# Side-chain swaps in a minibinder against a t-SNARE coiled-coil protein

The binder covers a long helical surface on which aliphatic side chains run between charged and polar ones. This surface belongs to a t-SNARE coiled-coil homology domain-containing protein from Pseudomonadota, and the sequence shown may be one domain of it.

Target sequence: MTGNVENLILERLRRIDQQLGDLRGDVQDLKIRMTAVEEHLVSLQTSLVGLNSRMDRFDERLSRVERRLDLTDHQ

The binder has 89 residues and lays two helices against the target.

Starting design: SNDLEIRKEVAKLINEIVAKVVSRALDARADLVDAIKKGSDDLDDKLRKARRAVRFARRTVRRLIRALKTSKSLKELKAKVKAIKAEVD

A model of the two together, with the target as the first chain:
């Protein structure tokens, strides 16, 4: 039952991606609270940029995979 | 002053912790995506690892946030951040 298994796997990946989005928000909240130790705020901002960039690249790759699966099953 | 040195050390430790746990979570996701593309037999393992890495990263960052919110001194904050670093290492 490949279609049902594929849907379950993609649903679980989407849950992981939701949790990564929540992590992104938590890191941004941490950045705000770092004002008292702000000497390395630039370094934390760089880590946020890297997180966003890597998540965006993975999201684009996943979207292409989902589109291929949809084109195969989609009619 | 001693406060400035403590602030520098705390900020460095927090950045190291965040970079490490975020990198691990993103690497685990990349491994999962690769396994999905290949149709690998170990998808359940990759799913578990990615979920664990993301949950650990979230928990770790929230512990750092709580340490910043609740510490009454820079020395107390440093001790909490060092403890978190040890668990991440």
């Amino acid at each position: 039952m490949t279609g049902n298994v594929e849907n379950l796997i993609l649903e679980r990946l989407r849950r992981i991606d939701q949790q990564l989005g929540d992590l992104r928000g938590d890191v941004q909240d941490l950045k705000i609270r770092m004002t008292a130790v702000e000497e390395h705020l630039v370094s934390l901002q760089t880590s946020l940029v890297g997180l966003n960039s890597r998540m965006d690249r993975f999201d684009e790759r996943l979207s292409r995979v989902e589109r291929r699966l949809d084109l195969t099953d989609h009619q | 002053s001693n406060d400035l040195e403590i602030r520098k050390e705390v900020a460095k430790l927090i950045n190291e912790i965040v970079a490490k746990v975020v990198s691990r979570a993103l690497d685990a996701r990349a491994d999962l995506v690769d396994a999905i593309k290949k149709g690998s037999d170990d998808l359940d393992d990759k799913l578990r690892k990615a979920r664990r890495a993301v949950r650990f990263a979230r928990r770790t960052v929230r512990r750092l946030i709580r340490a910043l919110k609740t510490s009454k001194s820079l020395k107390e904050l440093k001790a909490k951040v060092k403890a978190i670093k040890a668990e991440v290492d």

All structures and binding effects described here are computed predictions, not experimental findings. Each round makes one or two swaps in the incumbent, the best design so far, and is judged against it.

Round 1. A57L enlarges an alanine in the binder's second helix that rests against target Leu23. Where this swap is made, predicted affinity falls steeply, and the alanine stays. The variant cannot be placed reliably on the target, which suggests that the helices approach too closely here to admit a leucine.

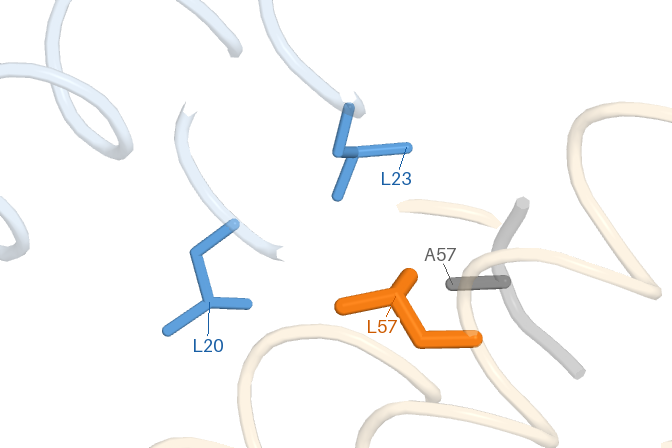
The A57L swap beside target Leu20 and Leu23, with the old side chain gray, the new one orange and target residues blue. These views use one predicted model apiece and draw its polar contacts as dashes; a bond that most other predictions lack is treated as absent in the text.

Round 2. N15G removes a first-helix side chain that lies against target Ser43 and hydrogen-bonds to target Ser47. The computed verdict is neutral, and the incumbent stands. Glycine only grazes target Ser43, Leu44 and Ser47, and binder Leu26 loses contact with target Phe58. The hydrogen bond seems to add little, perhaps because water serves these polar groups equally well.

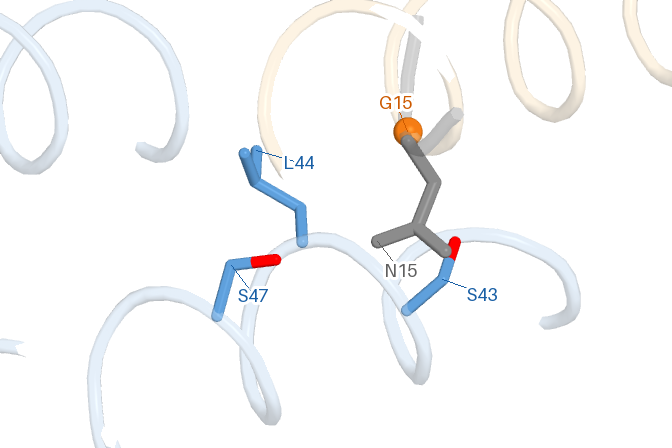
The N15G swap with target Ser43, Leu44 and Ser47.

Round 3. A25F replaces a first-helix alanine that just reaches target Leu20, while R62M replaces a second-helix arginine salt-bridged to target Asp26. The modelled variant looks like a far worse binder than the incumbent and is dropped. No dependable pose emerges. Crowding by the ring, loss of the charge pair, or both could be responsible.

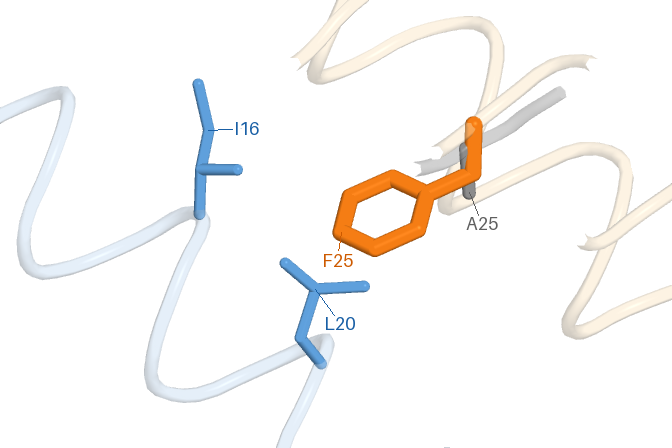
The A25F swap near target Ile16 and Leu20, with the variant laid onto the earlier design's pose.

Round 4. R29Y exchanges a first-helix arginine that lies against target Leu13, Leu20 and Phe58 and forms a salt bridge with target Asp17. According to the structural model, the swap decreases binding, so arginine is retained. The variant's placement is uncertain. Tyrosine offers nonpolar surface, but probably cannot replace arginine's combination of flexible reach and positive charge.

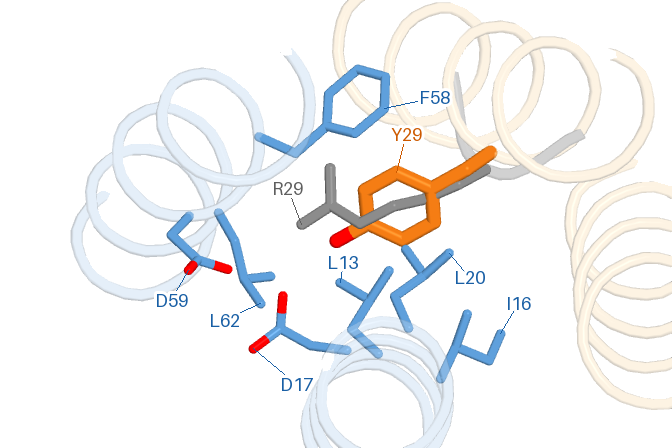
The R29Y swap among target Leu13, Ile16, Asp17, Leu20, Phe58, Asp59 and Leu62.

Round 5. V61L adds one carbon to a second-helix valine seated among target Leu23, Asp26, Val27 and Leu30. With this swap, expected affinity drops, and valine stays. No bound arrangement is predicted with confidence. Since both residues are hydrophobic, the likely problem is fit, with the longer leucine overfilling a shallow recess.

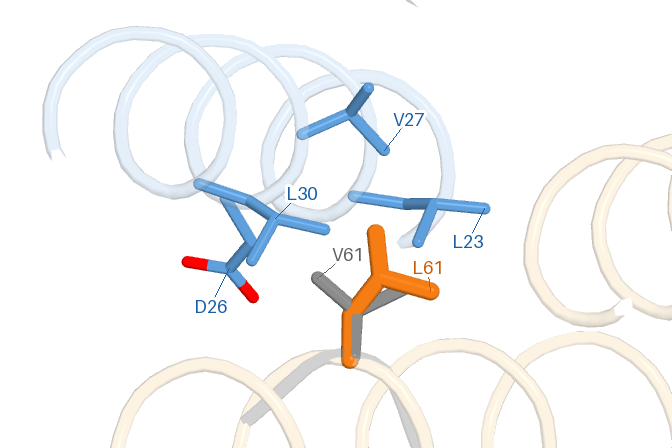
The V61L variant laid onto the earlier design's pose, with target Leu23, Asp26, Val27 and Leu30.

Round 6. A30E puts an acid in place of a first-helix alanine that contacts target Phe58. The predicted result is neutral, and the swap is not kept. Glutamate finds no lasting partner and binder Leu26 leaves target Phe58, while binder Ile14 gains target Leu30. As in round 2, contact with that phenylalanine appears dispensable.

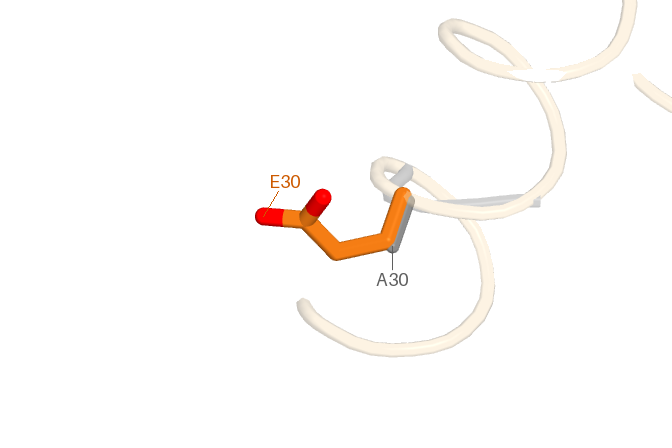
The A30E swap, with the old binder laid onto the new pose and no target residue close enough to draw.

Round 7. A11K changes a first-helix alanine that brushes target Met34 and His40, and R55L changes a second-helix arginine that brushes target Gln19. In the model, this variant looks like a better binder than the incumbent, and both swaps are carried forward. Binder Lys11 settles against target Met34, whereas Leu55 still only skims target Gln19. The binder shifts: its Arg58 gains a hydrogen bond to target Gln19, while its Asn15, Val18 and Val22 lose their packing against target Ser43, Leu44 and Leu51, respectively. Lysine's long hydrocarbon stem may help by covering the methionine, but neither swap can be credited alone.

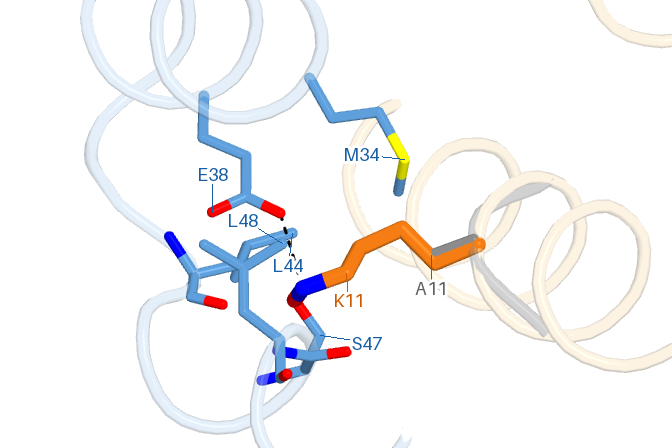
The A11K swap with target Met34, Glu38, Leu44, Ser47 and Leu48, the old binder laid onto the new pose.

Round 8. R51E reverses the charge of a second-helix residue in slight contact with target Ile16. According to the model, it increases binding, and the variant becomes the incumbent. The glutamate forms a salt bridge with target Arg12 and lies more fully against Ile16. The gain plausibly comes from offering the target's arginine an opposite charge where a like one stood.

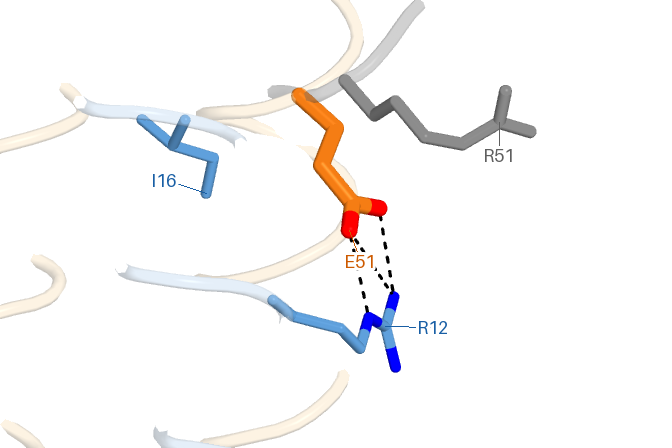
The R51E swap with target Arg12 and Ile16.

Round 9. L26I moves the branch point of a first-helix leucine that, in this incumbent, only grazes target Leu20. Where the swap is made, predicted affinity is preserved, and leucine stays. The pose shifts, and isoleucine holds no consistent target contact. There seems to be little packing here to lose.

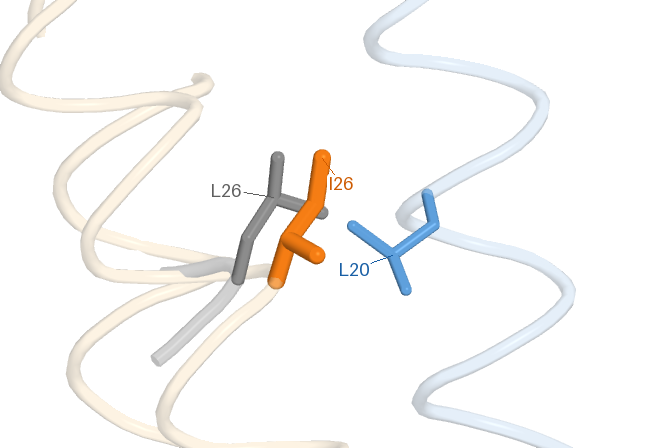
The L26I swap with target Leu20.

Round 10. L55M substitutes an unbranched side chain for the second-helix leucine at the edge of target Gln19. The computed verdict is neutral, leaving the incumbent in place. Methionine makes the same marginal contact. The binder repositions so that its Arg7 and Leu74 meet target Leu41, but these added contacts bring no evident benefit.

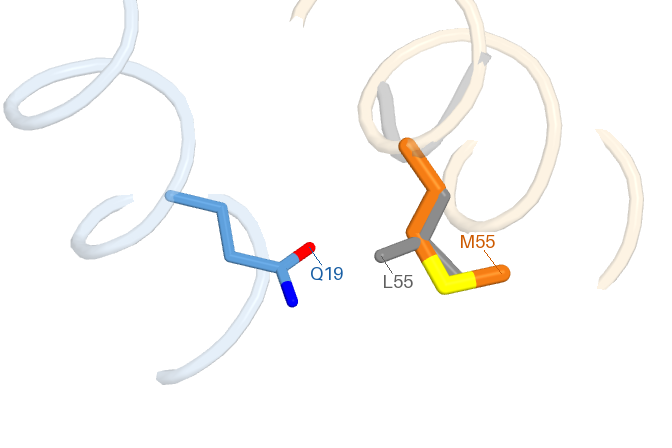
The L55M swap near target Gln19, with the old binder laid onto the new pose.

Round 11. L55H puts a polar ring at the same position, where leucine skims target Gln19. The modelled variant looks neither better nor worse than the incumbent and is set aside. Histidine also scarcely reaches the glutamine. With three dissimilar residues performing alike, this position is probably peripheral.

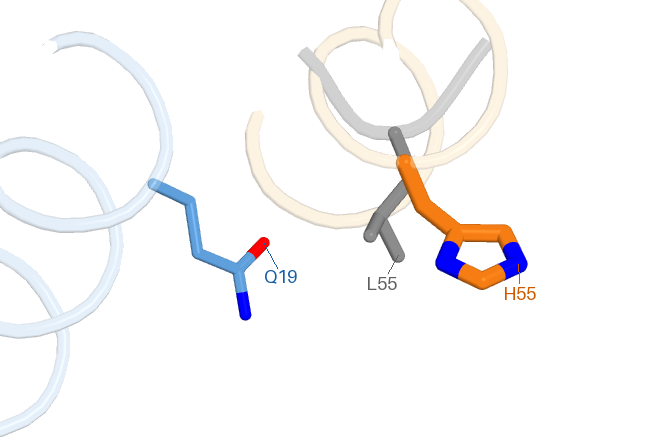
The L55H swap near target Gln19.

Round 12. L64E introduces a charge at a second-helix leucine that presses against target Leu30. The structural model indicates that the swap greatly decreases binding, and leucine is retained. No trustworthy pose is found. A carboxylate facing a leucine would have to shed water without gaining a polar partner, which may explain the loss.

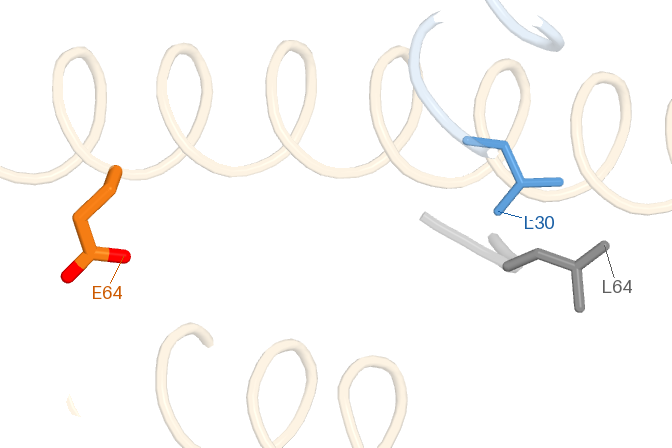
The L64E variant laid onto the earlier design's pose, with target Leu30.

Round 13. R7F replaces an arginine early in the first helix that lightly touches target Glu38. With this swap, predicted affinity climbs, and the variant becomes the incumbent. The ring lies across target Met34, Val37, Glu38 and Leu41. Binder Leu4 also gains target Val42, while binder Leu68 loses target Met34. Covering this largely nonpolar patch is probably worth more than arginine's glancing approach to the acid.

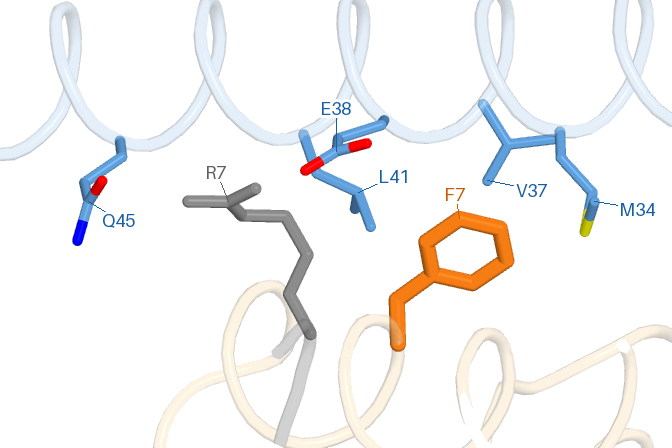
The R7F swap with target Met34, Val37, Glu38, Leu41 and Gln45.

Round 14. F7L trades that ring, which spans target Met34, Val37, Glu38 and Leu41, for a smaller aliphatic group. The verdict from the model is neutral, so phenylalanine stays. Leucine keeps only Glu38 and Leu41 of those four, but binder Leu68 regains target Met34 and binder Leu4 moves from target Val42 to Leu41. Hydrophobic character therefore seems to matter here more than aromaticity.

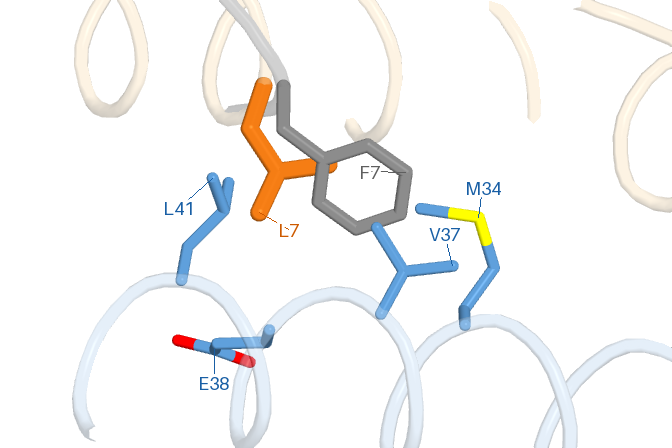
The F7L swap with target Met34, Val37, Glu38 and Leu41.

Round 15. L43V shortens a second-helix leucine that sits against target Ile9. In the prediction, the variant looks about as good a binder as the incumbent, which is kept. Valine still reaches the isoleucine, suggesting some freedom in side-chain size at this end of the interface.

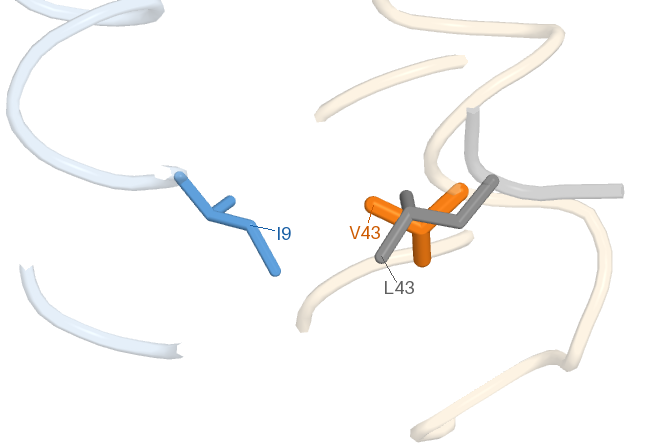
The L43V swap with target Ile9.

Round 16. R62K alters the second-helix arginine paired with target Asp26 while conserving its charge. According to the model, binding is essentially unaffected, and arginine remains. Lysine makes only faint contact with the aspartate. A close salt bridge thus appears unnecessary, although a nearby positive charge may still help, and the cause of the loss in round 3 stays unresolved.

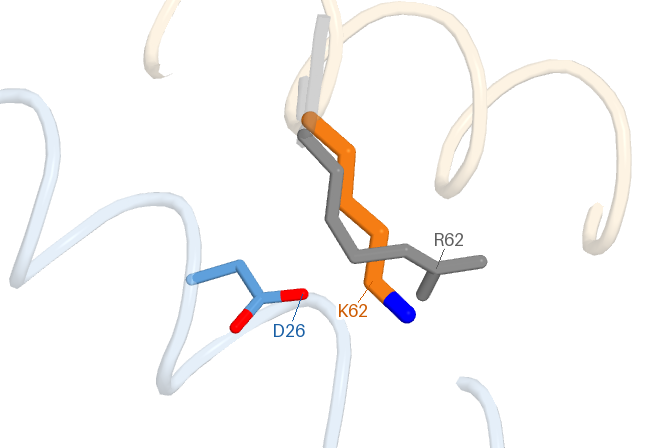
The R62K swap with target Asp26.

Round 17. N2G changes a loop residue near the binder's amino terminus with no persistent target contact, and D3S changes a first-helix aspartate that just reaches target Leu41. Where both swaps are made, expected affinity holds steady, and neither is adopted. Glycine remains unengaged and serine grazes the same leucine, while binder Arg29 adds packing against target Asp17. Both swapped positions probably lie too far out to matter much.

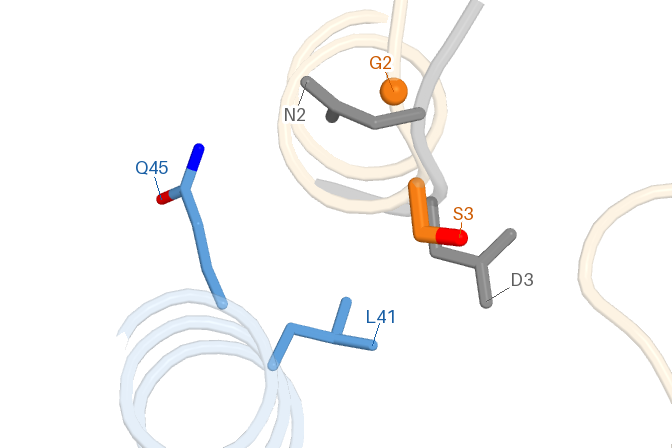
The D3S and N2G swaps with target Leu41 and Gln45.

The best design overall is the incumbent from round 13, which carries R7F, A11K, R51E and R55L. It is predicted to bind far better than the starting design, and its interface is modelled with confidence.

Final design: SNDLEIFKEVKKLINEIVAKVVSRALDARADLVDAIKKGSDDLDDKLRKAERAVLFARRTVRRLIRALKTSKSLKELKAKVKAIKAEVD

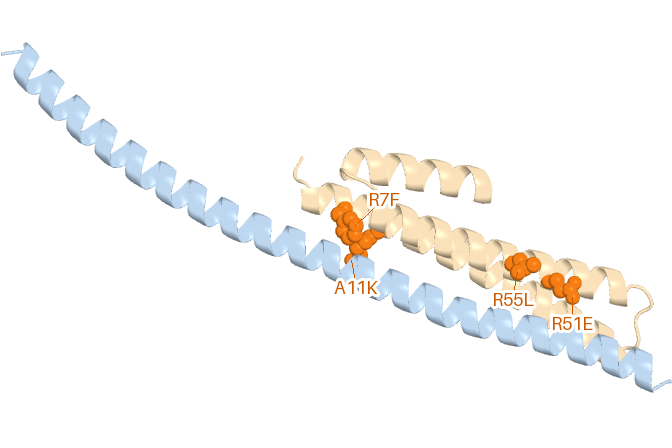
The whole final complex, with the target pale blue, the binder pale orange and side chains that differ from the start as orange spheres.

Against this target, the predictions favor a closely fitted nonpolar core. Binder Ala57, Val61 and Leu64 cover target Leu23, Val27 and Leu30, and the preference appears to be for a small residue at 57, a compact branched one at 61 and a hydrophobic one at 64. Phenylalanine or leucine at binder position 7 extends this coverage to target Leu41.

Around the core, the predictions favor complementary charges, especially binder Glu51 opposite target Arg12 and binder Arg29 opposite target Asp17. Arginine or lysine serves at binder position 62, near target Asp26. The final model also pairs binder Lys11, Asp44 and Arg58 with target Glu38, Arg12 and Asp22, respectively, although no round isolates those contributions. Binder positions 2, 3, 15, 26, 30, 43 and 55 tolerate the alternatives tried. The changes to avoid, as predicted, are extra bulk at binder positions 57 or 61, an acid at 64, tyrosine at 29, and the combination of A25F with R62M.